The target is the Antitoxin Xre/MbcA/ParS-like toxin-binding domain-containing protein from Limnohabitans, possibly just one domain of it.

Target sequence: MPRQSIESANRKTLPIARRKSPPKVDYKGIFRASAAERVQLIRQRVAPDVVDMTIIDMGITKSSLYITLDFPPSTMKRKTSKDELLPTALSERMIGLQKLIGQVQTMVEESGNPKGFNAAHWIAQWLEQPLGALGGQKPAHFMDTIQGQELVSDVLARMQSGAYA

Starting minibinder sequence: DRPRPFKDLEKYSIEEQKRRLREKAEELRGAKLSEDEREALLFFGQLRHGAEPDPEVKEAYQDVIDVLENQ

Here is the predicted structure of the unmutated complex.
């Protein structure tokens, strides 16, 4: 849901119809997908409005997400203005972040208290927290590579297991 | 010897949740936790804080988080 402030002025009413709803991102579906299914999502590539929706869900700035995933700002500006799909490498890193959001959403649902929980917003905050498990570095520092994203996912899984094991 | 987990806390009244969380915070204030134990508890506390709709219970979770962060 967009903010109800100055940014509301950027919503344009179509001459005949209401403005199209932003896309919804199925973070849990991405997390629960098979490896083969995620490969297909990556090969289909990510649309810029899906990136924008994830930014909104996380409650962060475009600059912050671009830095976190090592997205070149000029590339993102061009793809957004022309409504062109992201290159495969950027799509892969974007889907990796969405998978992480889905991982946290699944954790909350399995713990029995999901109502009102915004996993994207929670991940945005958690990514900025230095962890001893990462040598005192923030998880956000590792999100610019696929291997780093897998390390972050493993840290989440281990923390969940250790808290209940 | 079992610590008092955050597990199933949502089943209690708001006042009971706050009381148990304050008790947990005091328990942890006096505890000597390994780094792994502290980070796991902090992770779970932060997750519960993020999922908590009631502002007073959310604040009680923050108290637990603050104790763990100051160790």
């Amino acid at each position: 849901m967009p903010r109800q402030s100055i940014e509301s002025a950027n919503r344009k009413t179509l001459p005949i119809a209401r403005r199209k709803s932003p896309p919804k991102v199925d973070y849990k579906g991405i997390f629960r997908a098979s490896a083969a299914e995620r490969v297909q999502l990556i090969r289909q590539r990510v649309a810029p409005d899906v990136v924008d929706m994830t930014i909104i869900d996380m409650g962060i700035t475009k600059s912050s997400l671009y830095i976190t995933l090592d997205f070149p700002p000029s590339t993102m500006k061009r793809k957004t203005s022309k409504d062109e799909l992201l290159p495969t490498a950027l799509s892969e890193r974007m889907i990796g972040l969405q998978k992480l959001i889905g991982q946290v959403q699944t954790m909350v649902e399995e713990s029995g208290n999901p109502k009102g929980f915004n996993a994207a917003h929670w991940i945005a905050q958690w990514l900025e927290q230095p962890l001893g498990a990462l040598g005192g570095q923030k998880p956000a520092h590792f999100m610019d590579t696929i291997q780093g994203q897998e390390l972050v996912s493993d840290v989440l899984a281990r923390m969940q297991s250790g808290a209940y094991a | 010897d079992r610590p008092r987990p955050f597990k199933d806390l949502e089943k209690y009244s708001i006042e009971e949740q706050k009381r148990r969380l304050r008790e947990k915070a005091e328990e942890l204030r006096g505890a000597k936790l390994s780094e792994d134990e502290r980070e796991a508890l902090l992770f779970f506390g932060q997750l519960r804080h993020g999922a908590e709709p009631d502002p007073e219970v959310k604040e009680a979770y923050q108290d637990v988080i603050d104790v763990l962060e100051n160790q």

All structures here are predictions, and every effect on binding is computed from them rather than measured.

## Step 1: Glu39Arg

Problem: What happens when Glu39Arg reverses a charge in the binder's second helix?

Solution: The variant is predicted to bind more weakly. Glu39 rests against the target's Leu131 and Gly132 and hydrogen-bonds to the backbone of Gly132 and Ala133. With arginine, the binder cannot be placed reliably. A carboxylate can accept hydrogen bonds from backbone NH groups, which arginine cannot, so this loop probably favors the acid.

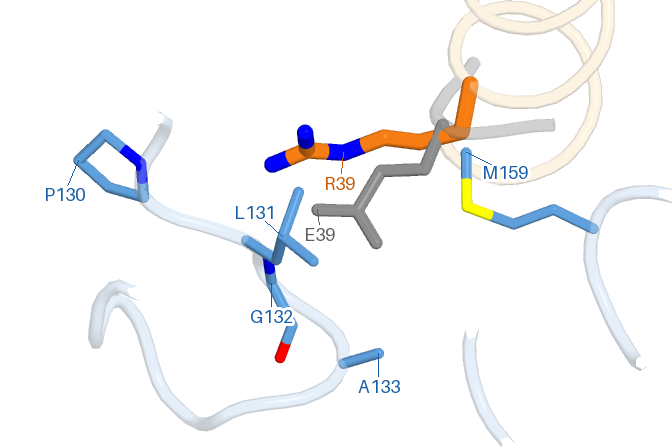
Glu39Arg near Leu131, Gly132 and Ala133, with the old side chain gray, the new one orange and the target's residues blue. Each close-up shows one of several predicted models, with close polar atoms joined by dashes; the text goes by what most predictions agree on, which may be fewer bonds.

## Step 2: Phe43Tyr

Problem: How does Phe43Tyr, which adds a hydroxyl in the same helix, affect the binder?

Solution: It is predicted to bind more weakly. Phe43 nestles among the target's Trp122, Leu156, Met159 and Gln160, whereas the tyrosine variant has no dependable pose. This largely nonpolar pocket may lack room or a partner for the hydroxyl.

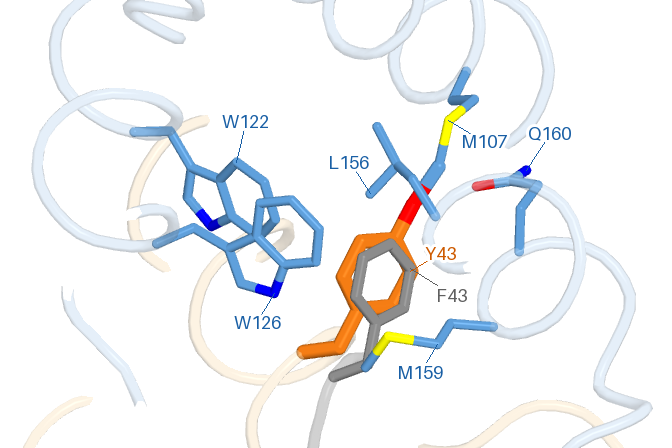
Phe43Tyr with the target's Trp122, Leu156, Met159 and Gln160.

## Step 3: Ala40Ile

Problem: What comes of enlarging a second-helix side chain with Ala40Ile?

Solution: Tighter binding is predicted, and the variant becomes the parent sequence. Ala40 has no consistent contact with the target, while isoleucine just reaches its Met159 and Gly162. The larger side chain probably covers nonpolar surface that alanine leaves open.

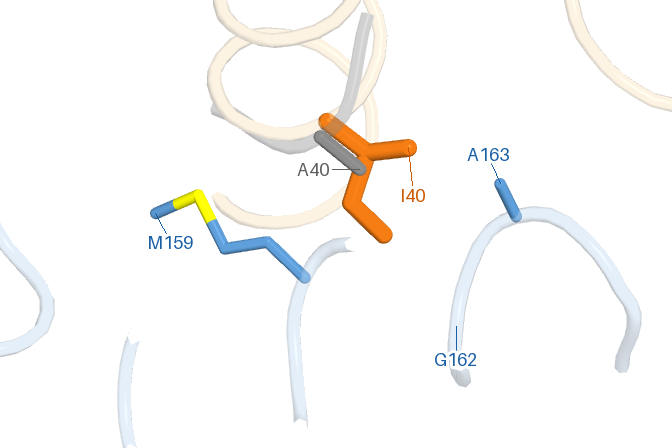
Ala40Ile beside the target's Met159, Gly162 and Ala163.

## Step 4: Arg2Met

Problem: Does Arg2Met, in the binder's N-terminal loop, make a difference?

Solution: Predicted binding is about the same, so the parent sequence stays. Arg2 has no lasting target contact. Methionine brushes the target's Ala163, Tyr164 and Ala165, and the binder's Arg4 settles against Ala163, but these contacts seem to add little.

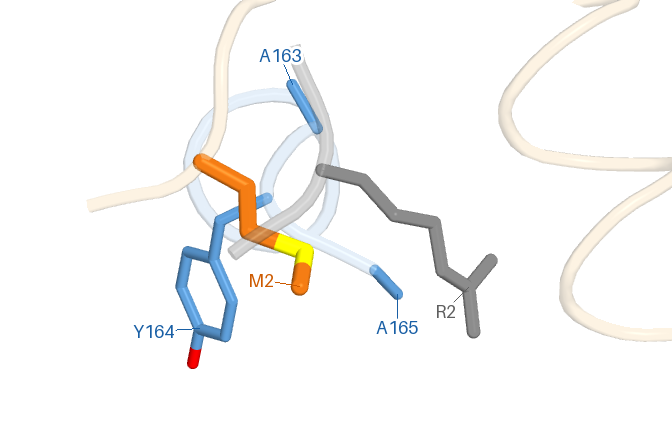
Arg2Met near the target's Ala163, Tyr164 and Ala165.

## Step 5: Phe43Met

Problem: What follows when Phe43Met trades a ring for a flexible chain?

Solution: The variant is predicted to bind far more weakly. In the parent sequence, Phe43 lies against the target's Trp122, Leu156 and Met159; with methionine, the binding arrangement becomes uncertain. Taken with tyrosine, this suggests that the pocket prefers a flat, wholly nonpolar ring.

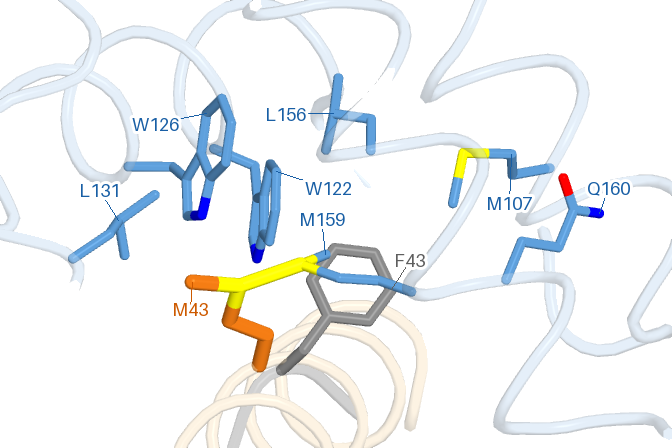
Phe43Met among the target's Trp122, Leu156 and Met159.

## Step 6: Arg4Gln

Problem: How does removing a charge from the N-terminal loop with Arg4Gln play out?

Solution: Predicted binding hardly moves, and the mutation is not kept. Arg4 has no regular partner on the target at this stage, and glutamine only grazes its Gln160, so little appears to be lost or gained.

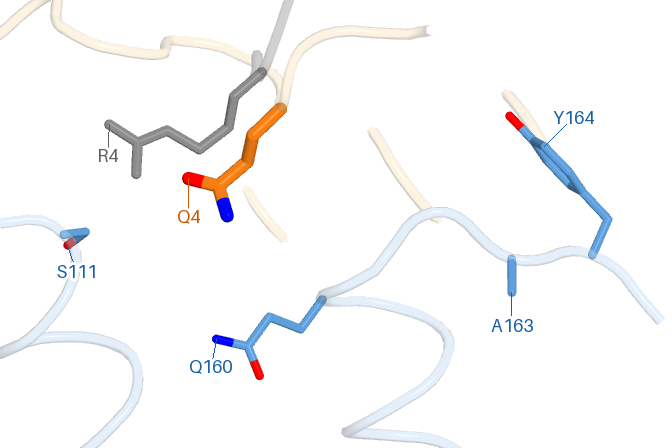
Arg4Gln with the target's Ser111, Gln160 and Ala163.

## Step 7: Gly50Ala

Problem: Gly50Ala adds a methyl group to the second helix. What is the effect?

Solution: The binder is predicted to bind more weakly. Gly50 lightly touches the target's Phe117 and Trp122, and the alanine variant has no well-defined placement. Alanine usually stabilizes helices, but here its methyl may crowd those rings.

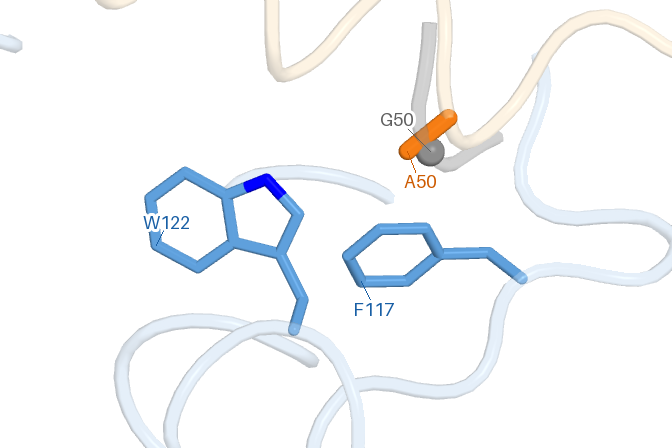
Gly50Ala beside the target's Phe117 and Trp122.

## Step 8: Arg48Lys

Problem: What does Arg48Lys, a swap of positive side chains in the second helix, do?

Solution: It leaves predicted binding much as it was and is set aside. Arg48 skims the target's Ser111, while lysine makes no persistent contact. So faint a touch apparently counts for little in this parent sequence.

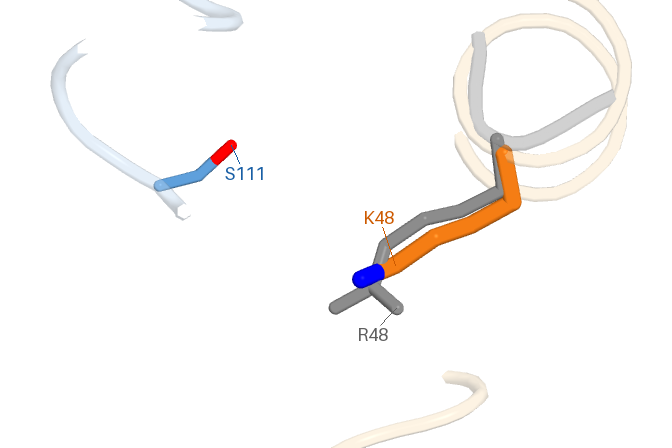
Arg48Lys near the target's Ser111.

## Step 9: Pro3Met

Problem: How does the binder respond to Pro3Met in its N-terminal loop?

Solution: Weaker binding is predicted. Neither residue keeps contact with the target, so the contacts do not explain this. Proline restricts the backbone, and losing it may loosen the loop.

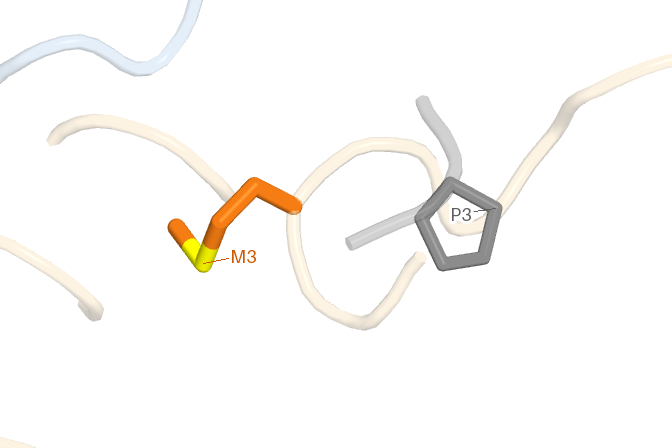
Pro3Met, with the old binder laid onto the new pose and no target residue close enough to draw.

## Step 10: Leu47Ile

Problem: What results from exchanging isomers in the second helix with Leu47Ile?

Solution: The variant is predicted to bind much more weakly. Leu47 presses against the target's Val108 and Trp122, but isoleucine leaves the binder without a trustworthy pose. Isoleucine branches closer to the backbone, a shape that probably fits this nonpolar patch poorly.

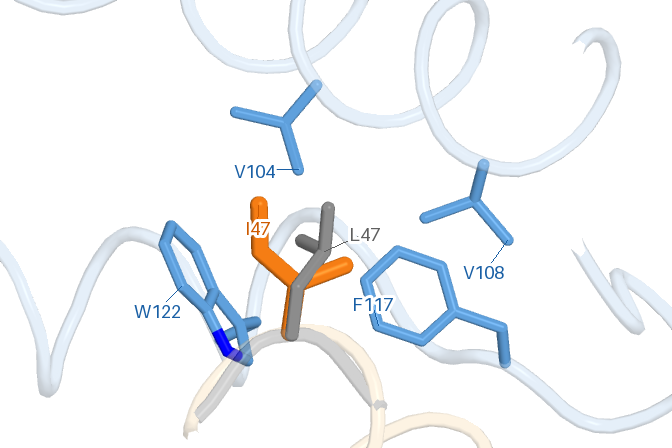
Leu47Ile, with the variant laid onto the earlier design's pose, near the target's Val108, Phe117 and Trp122.

## Step 11: Phe44Trp

Problem: What happens when Phe44Trp enlarges an aromatic side chain in the second helix?

Solution: This variant is predicted to bind far more tightly and becomes the parent sequence, retaining Ile40. Phe44 lies against the target's Gln160. Tryptophan keeps that contact, extends to Met107 and Ser111, and hydrogen-bonds to the backbone of Met159. Its broader ring and its NH donor, which phenylalanine lacks, probably both help.

Neighboring contacts shift too. The binder's Phe43 gains the target's Met107 and Trp126, and Glu39 packs against Gly132, although Gln46 stops packing against Trp122.

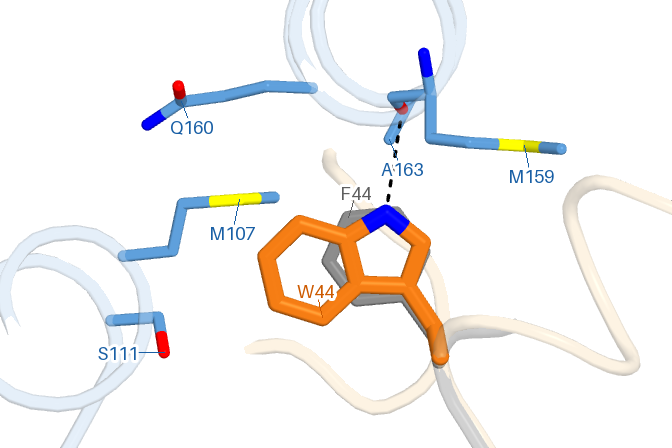
Phe44Trp with the target's Met107, Ser111, Met159 and Gln160.

## Step 12: Lys7Ile

Problem: How does Lys7Ile, a nonpolar replacement in the N-terminal loop, fare?

Solution: Far weaker binding is predicted. Neither side chain holds a contact with the target. However, the binder's Arg4 and Arg48, which hydrogen-bond to the target's Ser111 in the new parent sequence, lose those bonds, and Arg4 also loses its packing there. The mutation may act indirectly by reshaping the loop.

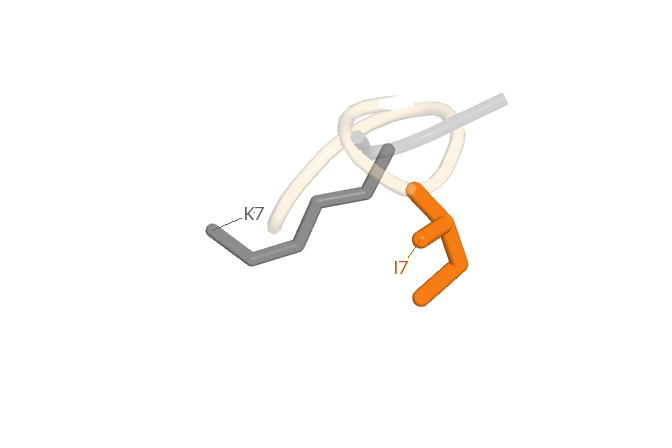
Lys7Ile, with no target residue close enough to draw.

## Step 13: Asp8His

Problem: What does Asp8His do at the next position along the loop?

Solution: The variant is predicted to bind much more weakly. Asp8 has no stable target contact, whereas histidine leans on the target's Ser111 and hydrogen-bonds to its backbone. Meanwhile, the binder's Arg4 loses those same interactions, and Leu47 comes away from the target's Phe117. The new contact seems to displace a more useful arrangement.

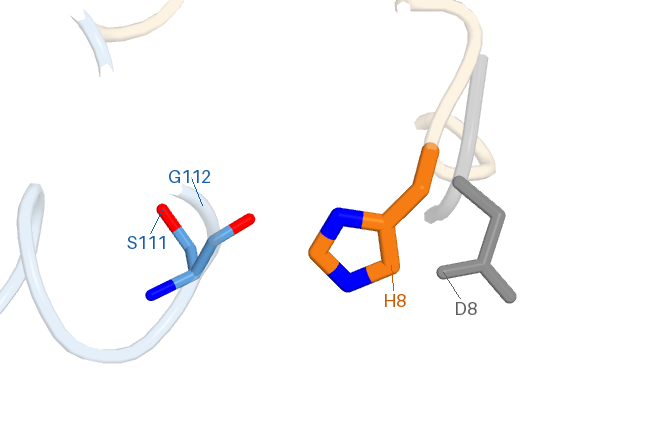
Asp8His beside the target's Ser111 and Gly112.

## Step 14: Glu10Asp

Problem: Does shortening an acidic loop residue with Glu10Asp matter?

Solution: Predicted binding is essentially unchanged, and the parent sequence stands. Both residues brush the target's Ser111 and Gly112, and aspartate also grazes Asn113. With the charge preserved and the contacts so light, length appears unimportant.

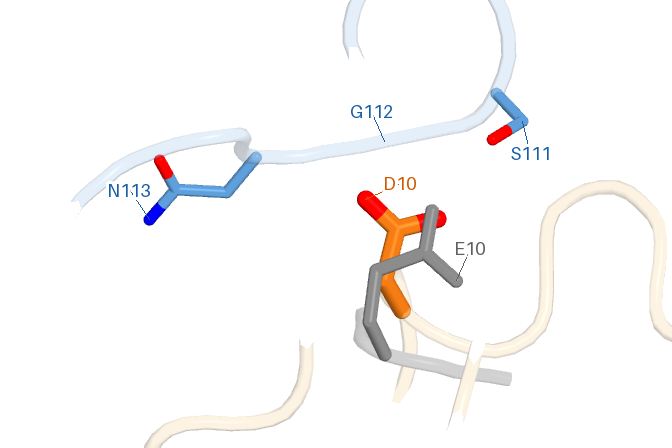
Glu10Asp near the target's Ser111, Gly112 and Asn113.

## Step 15: Arg2Asn

Problem: What comes of placing a small polar side chain near the N-terminus with Arg2Asn?

Solution: The variant is predicted to bind about as tightly and is not carried forward. Arg2 now forms a backbone-to-backbone hydrogen bond with the target's Tyr164, while asparagine packs against that residue instead. As with methionine, the identity of this side chain seems to matter little.

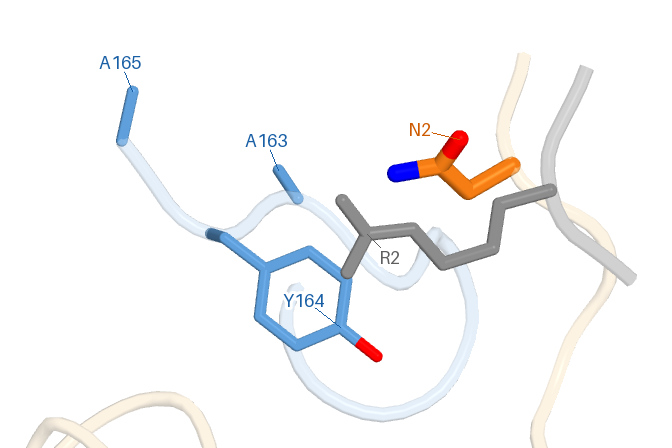
Arg2Asn with the target's Ala163, Tyr164 and Ala165.

## Step 16: Phe43Leu

Problem: How does Phe43Leu, a branched nonpolar replacement in the second helix, affect binding?

Solution: It is predicted to bind far more weakly. Leucine keeps the target's Trp122, Leu156 and Met159 but misses Met107 and Trp126. The binder's Trp44 loses its hydrogen bond to Met159, and Leu47 loses the target's Phe117. New packing by the binder's Glu39 on Met159 and Gln46 on Trp122 does not compensate. Together, tyrosine, methionine and leucine suggest a pocket closely matched to phenylalanine.

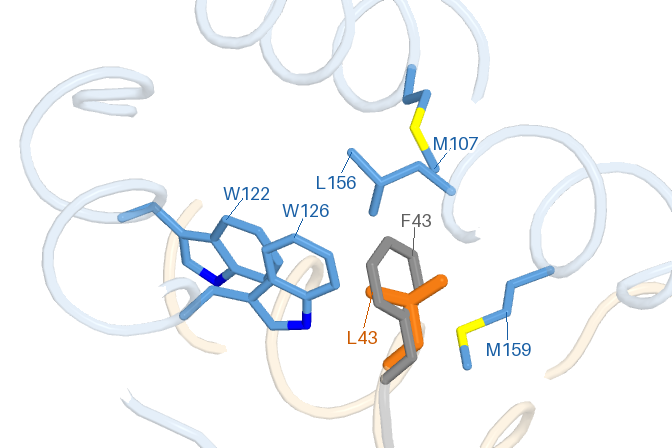
Phe43Leu among the target's Met107, Trp122, Trp126, Leu156 and Met159.

## Step 17: Ile40Ser

Problem: What is the effect of Ile40Ser, which makes a second-helix side chain small and polar?

Solution: Much weaker binding is predicted. Ile40 now sits firmly against the target's Met159 and Gly162, which serine only skims. Like the earlier comparison with alanine, this points to a need for nonpolar bulk.

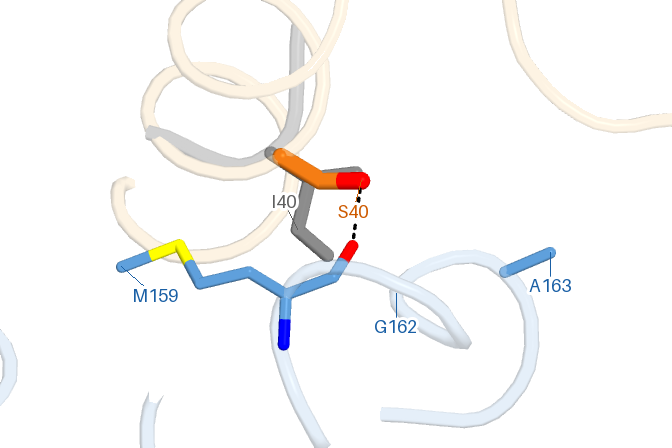
Ile40Ser beside the target's Met159, Gly162 and Ala163.

## The resulting design

The best design carries Ala40Ile and Phe44Trp. It is predicted to bind far more tightly than the starting binder, with a confidently modelled interface.

Final sequence: DRPRPFKDLEKYSIEEQKRRLREKAEELRGAKLSEDEREILLFWGQLRHGAEPDPEVKEAYQDVIDVLENQ

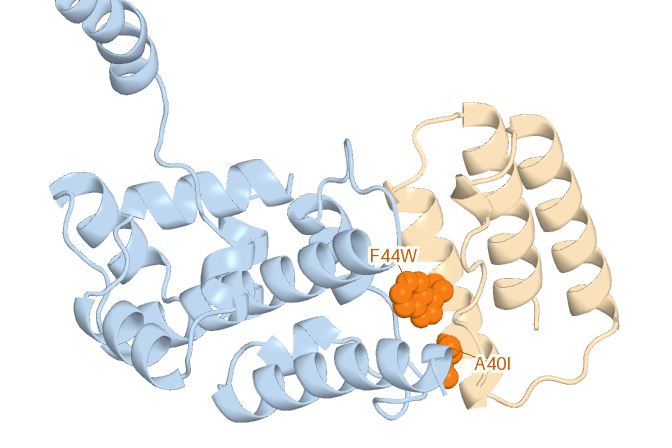
The whole final complex, with the target pale blue, the binder pale orange and the side chains that differ from the start as orange spheres.

## What this target wants

The predictions favor a binder helix with closely fitted nonpolar side chains. Phenylalanine at 43 fills the pocket of the target's Met107, Trp122, Trp126, Leu156 and Met159. Tryptophan at 44 spans Met107, Ser111 and Gln160 and hydrogen-bonds to the Met159 backbone. Isoleucine at 40 covers Met159 and Gly162, leucine at 47 meets Met107, Val108, Phe117 and Trp122, and glycine at 50 probably leaves room for the target's rings.

Around this core, the predictions favor glutamate at 39, facing the backbone of the target's Gly132 and Ala133. The binder's Gln46 hydrogen-bonds to Trp122 and Gln129, and its Ala51 rests on Phe117, though neither was varied. The binder's Arg4 and Arg48 bond to the target's Ser111 in the final model, but their replacements, tried only before Phe44Trp, made little predicted difference. Binder positions 2 and 10 tolerate the mutations tried.

The predictions argue against a positive charge at 39, a small residue at 40, tyrosine or a nonaromatic residue at 43, isoleucine at 47 and even a methyl at 50. They also favor keeping the binder's Pro3, Lys7 and Asp8, which may shape its loop without holding the target themselves.